# Editing a minibinder against the methyltransferase UbiE

The target was UbiE from Mycobacterium simulans, a C-methyltransferase of ubiquinone and menaquinone biosynthesis.

Target sequence: MLGRTLAKHNFPYSLDDFETLNHRRYLCPVCGSTDRDRLYKLYIDRFLEPDGLRRVVDFAPTAALTASLRIRGDLQYRTADLMMPGVDDVVDITDMPNYADGAFDFFICSHVLEHVSDDGRALNELYRILAPGGRGIVMTPVTPNGSFDEDPTVTDEGERWRRFAQGDHLRLYDRATLCSRIRQHGFELFTVDQLTFGQEAFSRHGIALGSVLYVVQKPEADSAP

Starting binder, 63 residues: MSEIEKRIERVIEFLVGHSEQYDDKEDLILDIVEFLYDYDELSKWIEENPELFIKFLKEIFSR

This is the structural model for those sequences.
């Protein structure tokens, strides 16, 4: 998937160089879920407890994950995107004035940061809308052994393909830069992988064994003695 | 439609829905075929029903 287009544009990495991608099992023909959808569902089922009503926003949602989350009666679940039809909220993640501070207990931000001009503003807004102690999924293409590259001023799609792996991408993260930018905006950062769920669970769900889920948390409010 | 036909159609619809990630329609079609051929049951159906497969491709590309 995409390997031919990447090669035509002289992209320097292969599909196997992406951290969280099972390109042979990307889409499930039976249920329509992607490998990332299945990974997010594993996390949410285990760690987003049905203890009280949780306010959840899913940015750039997929149909399969939305279907599985909307049926959970313990979630006040909303979808959001800038361009996608049928979402609950039309939202630019870099500036979300219609969402109050601390409005959500959990968010999913999957494959959005590579598209926005200013990922720092996006991360600041994600931090702002999250309640103290709330968590979120922050996922974007990562080449962990590659070099970070970014240029929001590039308009040539061929150059974007060559540098950022897609004609509408503005950056390609390495692991260190993604983690550093997340932490710069006040988040605690957790990586979740096969050690959390077990190798069998990843294999059964078609998730590449080297996959890493980036989970962020807004610190709890502290009280001084 | 049979369960296998639904799976075939779902893969085609998904990849066609991401057609902006391809600058060449032939590459998109090759990726669709290669993806489907990674599943023995789906590839067997295509080999047994090539004209219906072509019809699915044409129908979905015309949407």
């Amino acid at each position: 998937m995409l390997g031919r287009t990447l090669a035509k544009h002289n992209f320097p990495y292969s599909l196997d160089d992406f951290e969280t991608l099972n390109h042979r099992r990307y889409l499930c023909p039976v249920c329509g879920s992607t490998d990332r959808d299945r990974l997010y569902k594993l996390y949410i089922d285990r760690f987003l407890e049905p203890d009280g009503l949780r306010r959840v926003v899913d940015f750039a949602p997929t149909a399969a994950l939305t279907a599985s989350l909307r049926i959970r009666g313990d979630l006040q679940y909303r979808t959001a995107d800038l361009m996608m039809p049928g979402v609950d909220d039309v939202v630019d993640i870099t500036d979300m004035p219609n969402y109050a501070d601390g409005a959500f207990d959990f968010f999913i931000c999957s494959h959005v940061l590579e598209h926005v001009s200013d990922d720092g503003r996006a991360l600041n807004e994600l931090y702002r809308i999250l309640a103290p102690g709330g968590r979120g999924i922050v996922m974007t293409p990562v080449t962990p052994n590659g070099s970070f590259d970014e240029d929001p001023t590039v308009t040539d799609e061929g150059e974007r393909w060559r540098r950022f792996a897609q004609g509408d991408h503005l950056r390609l993260y390495d692991r260190a830069t993604l983690c550093s930018r997340i932490r710069q905006h006040g988040f605690e950062l957790f990586t979740v992988d096969q050690l959390t769920f077990g190798q069998e669970a990843f294999s059964r769900h078609g998730i590449a064994l080297g996959s890493v889920l980036y989970v962020v948390q807004k610190p709890e409010a502290d009280s001084a003695p | 439609m049979s369960e296998i036909e639904k799976r075939i159609e779902r893969v085609i619809e998904f990849l066609v829905g991401h057609s902006e990630q391809y600058d060449d329609k032939e590459d998109l079609i090759l990726d669709i075929v290669e993806f489907l051929y990674d599943y023995d049951e789906l590839s067997k159906w295509i080999e047994e029903n090539p004209e219906l497969f072509i019809k699915f491709l044409k129908e979905i590309f015309s949407r």

The site on the target included the N-terminal residues M1 and L2, a helix bearing R4, K8 and H9, and a loop running from H23 to G32. That loop offered two arginines, R24 and R25, followed by a largely nonpolar stretch around L27, P29 and V30. Target W161 and Q166 completed the site.

All structures and binding outcomes described here were computed, and none was measured. Each step edited the current lead, the best design up to that point, and was compared with it.

## The binder's first two helices and the loop between them

Step 1 changed D to N at position 38, in binder helix 2, and the predicted outcome for target engagement was an improvement. D38 had formed salt bridges with target R24 and R25, whereas N38 lay against R24 and hydrogen-bonded to its backbone. An amide can donate a hydrogen bond where a carboxylate cannot, which may have suited this spot better than charge pairing. N38 was carried forward.

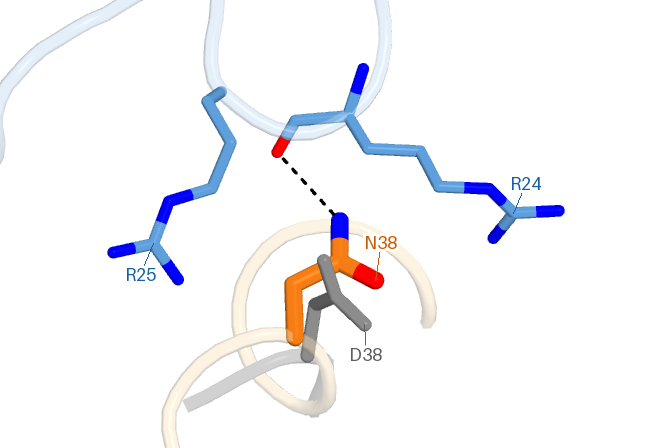
D to N at position 38 beside target R24 and R25, with the old side chain gray, the new one orange and target residues blue. These views use one predicted model apiece and draw its polar contacts as dashes; the discussion ignores those that don't recur across predictions.

Step 2 combined R to Y at position 10, in helix 1, with D to F at position 23, in the following loop. Against the current lead, the pair was predicted to lose on binding. R10 had hydrogen-bonded to the backbone of target P29 and V30, and D23 to target H9. The variant could not be placed reliably on the target. Losing those bonds was a plausible cause, but neither edit could be blamed alone, and both were dropped.

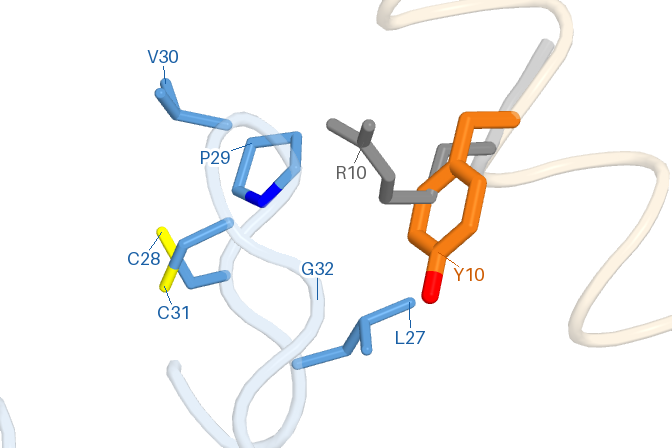
R to Y at position 10, with target residues L27 through G32.

Step 3, L to E at position 15 in helix 1, kept predicted binding about steady. L15 had touched target M1, while E15 found no lasting partner and a few contacts shifted elsewhere. The leucine's contact apparently contributed little, but with nothing gained, L15 stayed.

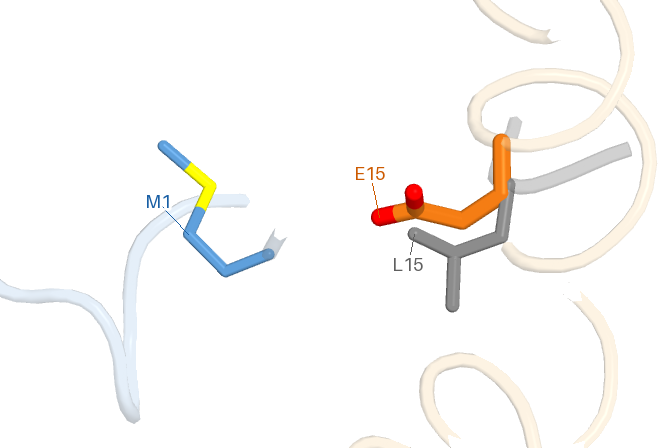
L to E at position 15, near target M1.

Step 4 changed Y to E at position 22, in the binder's loop. One would expect this variant to bind far more weakly than the current lead. Y22 had rested on target L2, and with glutamate no dependable binding arrangement emerged. A charged side chain was probably a poor substitute for a ring covering a leucine, and Y22 was retained.

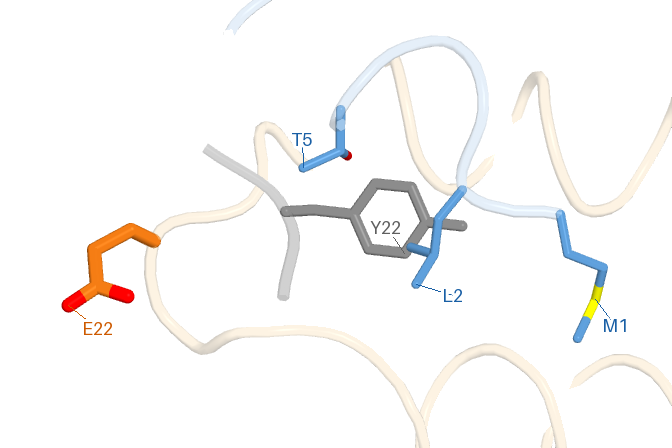
Y to E at position 22, overlaid on the earlier design's pose, with target M1, L2 and T5.

In step 5, the modelled outcome of D to S at position 31, in helix 2, was a loss of binding. D31 had made a salt bridge with target R4. S31 hydrogen-bonded to R4 and to the backbone of target M1, while binder Q21 lost contacts with target W161 and Q166. Neutral hydrogen bonds seemingly could not replace the charge pair here, so D31 remained.

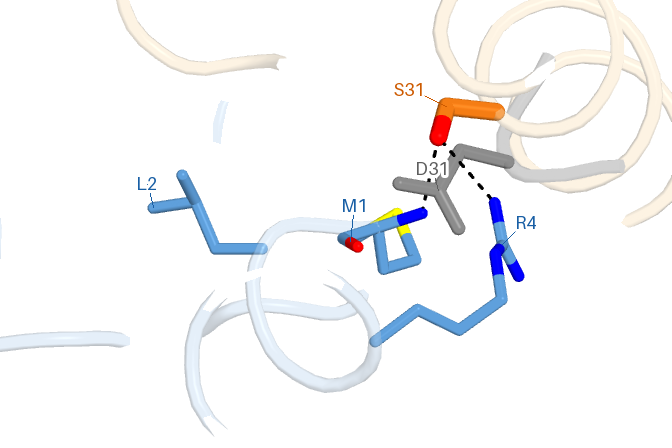
D to S at position 31, with target M1, L2 and R4.

## Facing target P29 and the helix bearing R4

Step 6 changed R to Q at position 7, in helix 1, and was predicted to beat the current lead on binding. Both side chains lay against target P29 and V30, so the contacts did not explain the gain. Removing a positive charge near an arginine-rich site may have helped. Q7 joined N38 in the current lead.

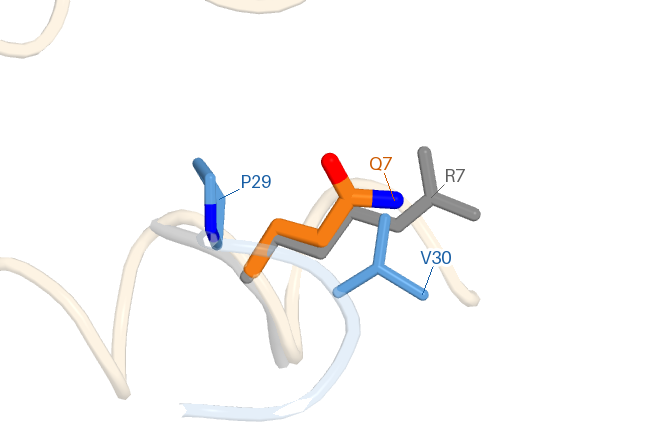
R to Q at position 7, beside target P29 and V30.

Step 7 paired R to K at position 10 with D to R at position 27, in helix 2, and sharply lowered computed binding. R10 had bonded to the backbone of target P29 and V30, and D27 had touched target R4 and formed a salt bridge with K8. The variant had no trustworthy placement. Lysine lacks arginine's broad array of hydrogen-bond donors, and R27 would face two positive residues. Either could have hurt, and neither was kept.

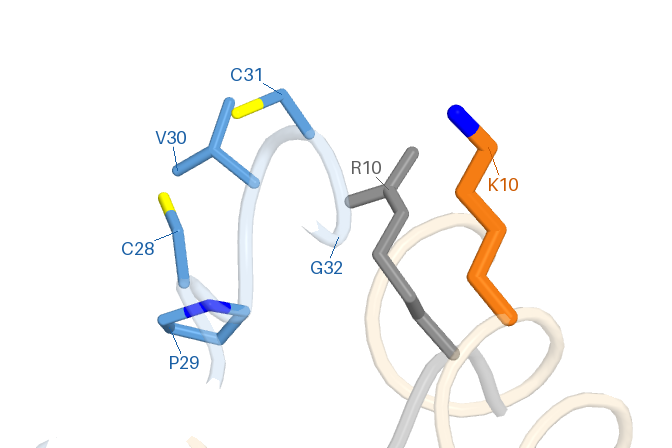
R to K at position 10, with target residues C28 through G32.

Step 8 changed E to Y at position 34, in helix 2, giving a variant expected to bind much more weakly than the current lead. E34 had formed a salt bridge with target R4, and the tyrosine version left the binder's position uncertain. As at position 31, R4 appeared to prefer an acidic partner, although the ring's bulk may also have mattered. E34 stayed.

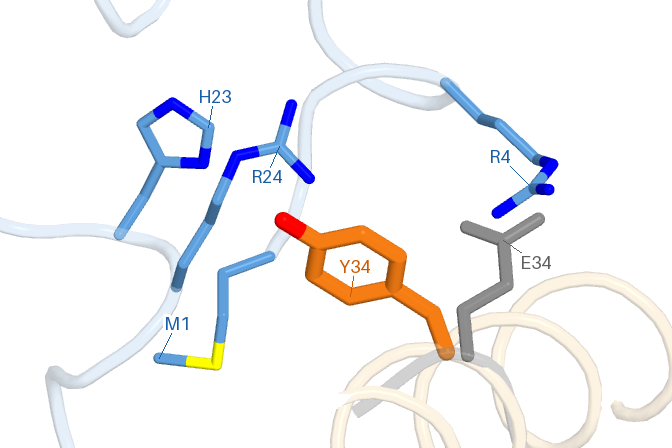
E to Y at position 34, overlaid on the earlier design's pose, with target M1, R4, H23 and R24.

In step 9, the predicted result of V to L at position 11, in helix 1, was a large loss of binding. V11 had sat against target P29, but with leucine no convincing complex was found. Both residues are hydrophobic, so the likely problem was the longer side chain's fit in a tight space. V11 was retained.

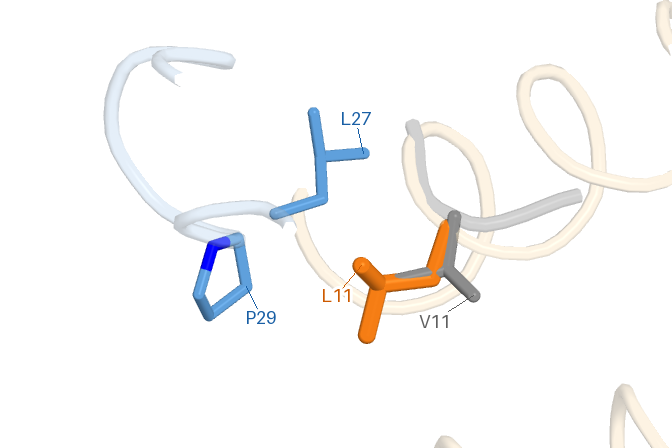
V to L at position 11, beside target L27 and P29.

## Near target L27 and H9

Step 10 changed F to L at position 35, in helix 2, and likely tied with the current lead on predicted binding. F35 had touched target M1 and L27, while L35 reached only L27. The ring's extra reach seemed dispensable, though the tie left F35 in place.

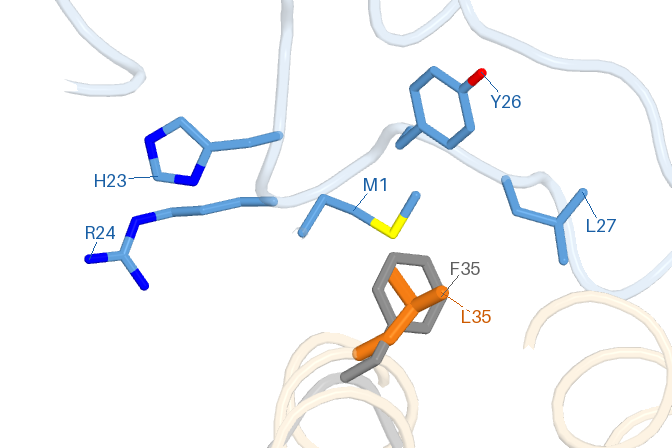
F to L at position 35, with target M1, H23, R24, Y26 and L27.

Step 11, F to N at position 35, also held modelled binding roughly steady. The small, polar N35 gave up the contacts with target M1 and L27 and made no stable replacement. This suggested that the position supplied little of the predicted affinity. The current lead was unchanged.

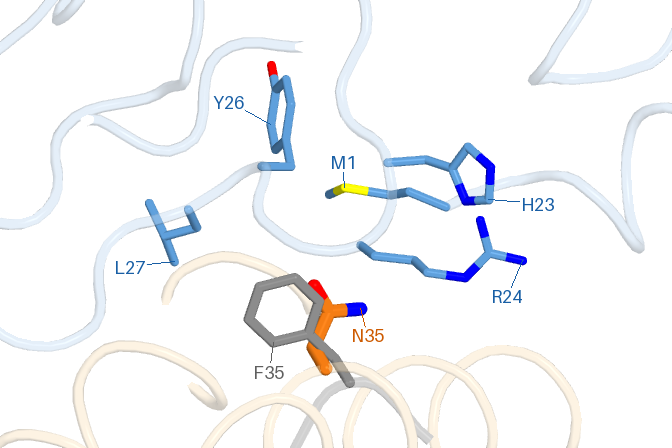
F to N at position 35, with target M1, H23, R24, Y26 and L27.

Step 12 changed D to L at position 23, in the binder's loop. One would expect this variant to bind more tightly than the current lead. D23 had hydrogen-bonded to target H9, whereas L23 nestled against both K8 and H9. Binder F35 also gained contact with target R25, and binder Q21 lost a backbone hydrogen bond with target T5. Lysine's carbon chain and histidine's ring offer surfaces that leucine can cover, which may have outweighed the lost bonds. L23 was carried forward. The phenylalanine tried here in step 2 had come with another edit, so its own effect remained unknown.

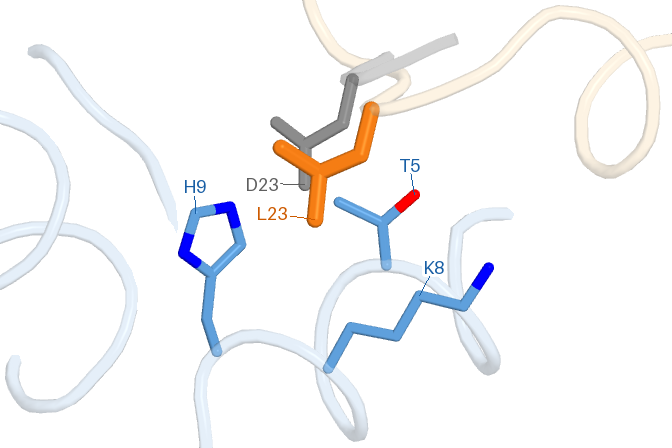
D to L at position 23, with target T5, K8 and H9.

In step 13, F to Y at position 35 produced essentially no change in predicted engagement. Y35 preserved the contacts with target M1, R25 and L27, added R24, and hydrogen-bonded to the backbone of Y26 and L27. Those bonds may only have repaid the cost of taking the hydroxyl out of water. At this position, neither more contacts nor fewer had moved the prediction, and F35 stayed.

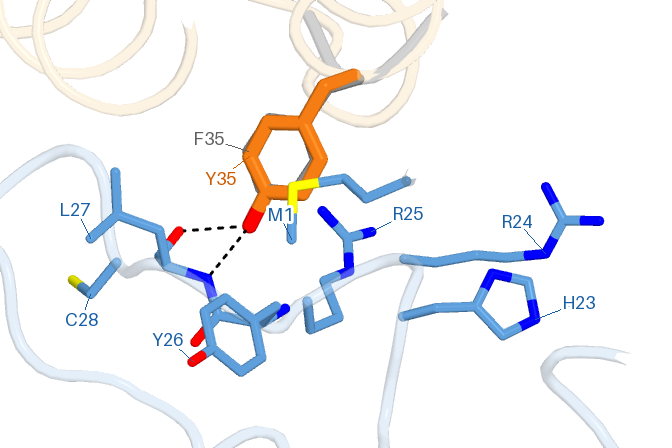
F to Y at position 35, with target M1 and residues H23 through C28.

## Around target P29 and W161

Step 14 changed L to P at position 42, in helix 3, and was predicted to lose to the current lead on binding. L42 had leaned on target P29, and P42 kept no consistent contact. Proline has less reach and can disturb a helix, either of which could explain the loss. L42 was kept.

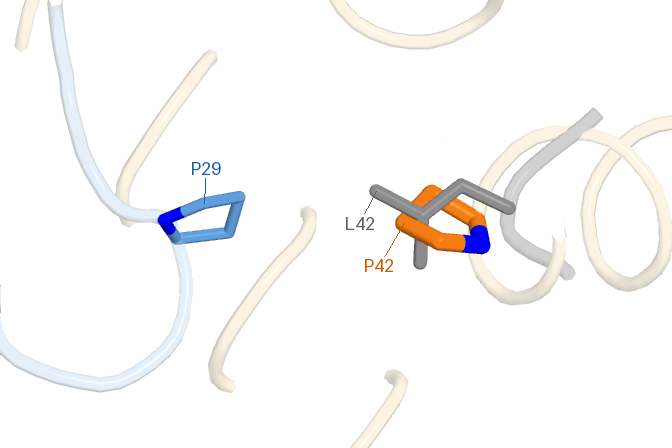
L to P at position 42, near target P29.

Step 15 combined Q to L at position 7 with Y to F at position 39, in the loop after helix 2, and greatly lowered computed binding. L7 still touched target P29 and V30, and F39, like Y39, still touched target R25 and P29. Binder F35 lost its contact with R25, but that hardly explained so large a drop. Both edits were set aside.

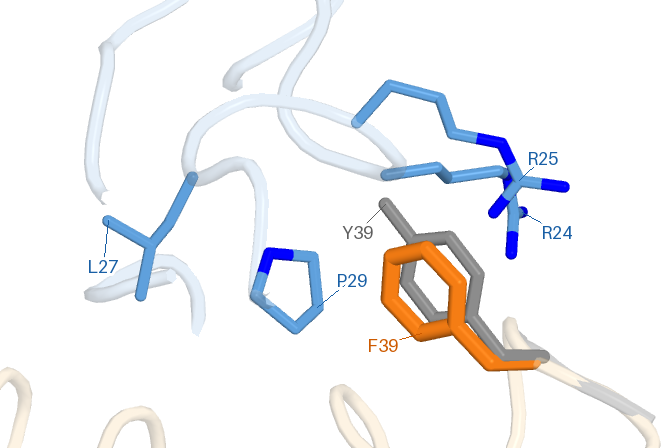
Y to F at position 39, with target R24, R25, L27 and P29.

Step 16 changed Q to F at position 7, and the variant was expected to bind far more weakly than the current lead. Q7 had lain against target P29 and V30, while the phenylalanine version could not be positioned with confidence. Together with steps 6 and 15, this suggested that the position preferred a neutral, polar side chain despite its nonpolar neighbours. Q7 remained.

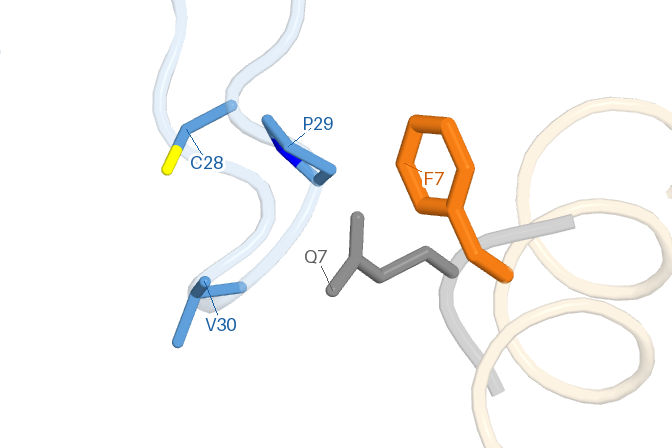
Q to F at position 7, with target C28, P29 and V30.

Step 17 paired Q to L at position 21, in helix 1, with Y to F at position 39, and the predicted outcome was improved binding. Q21 had touched target L2 and W161, and L21 kept both and added Q166. F39 retained the tyrosine's contacts with target R25 and P29. Leucine plausibly suited the hydrophobic L2 and W161, but neither edit was tested alone, so the credit belonged to the pair. The presence of F39 here also made L7 the likelier culprit in step 15. Both L21 and F39 were carried forward.

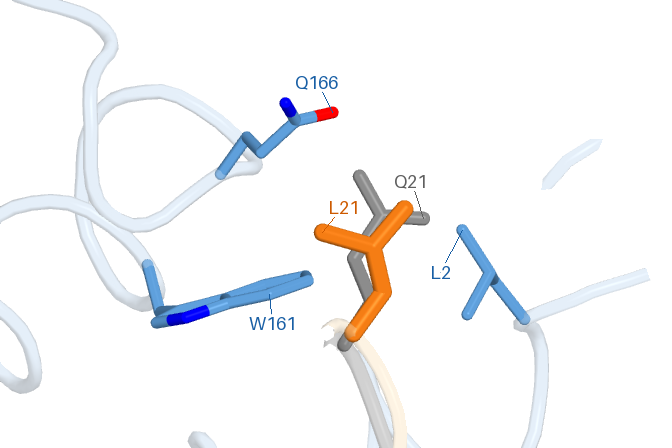
Q to L at position 21, with target L2, W161 and Q166.

## The whole interface

The best design overall came from step 17 and differed from the start at Q7, L21, L23, N38 and F39. It was predicted to bind far better than the starting binder, with a confidently modelled interface.

Final binder: MSEIEKQIERVIEFLVGHSELYLDKEDLILDIVEFLYNFDELSKWIEENPELFIKFLKEIFSR

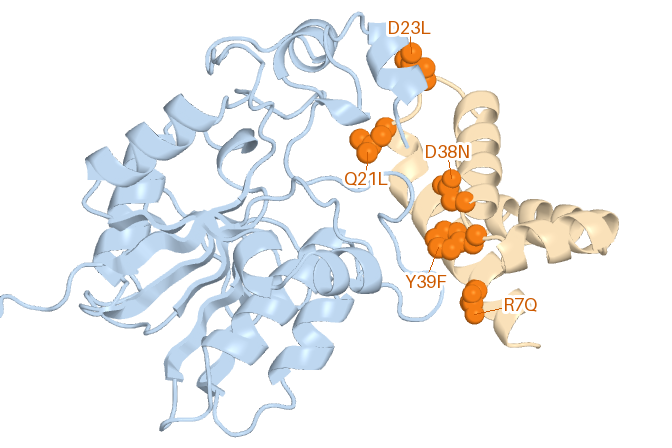
The whole final complex, with the target pale blue, the binder pale orange and side chains that differ from the start as orange spheres.

The predictions favored acids at binder positions 31 and 34, facing target R4, and probably at position 27, near R4 and K8. Around target P29, they favored a compact V11, a leucine at position 42 and a neutral, polar Q7. Binder R10 bonded to the target backbone there and looked worth preserving, although it was only replaced in paired edits.

Elsewhere, the preferred binder residues were Y22 on target L2, L23 over target K8 and H9, and N38 at the backbone of target R24. Binder L21, against target L2 and W161, was favored together with F39. Positions 15 and 35 tolerated every replacement tried.

The predictions argued against removing the acids around target R4, lengthening binder V11, or putting an acid at position 22, proline at position 42 or a bulky hydrophobic side chain at position 7.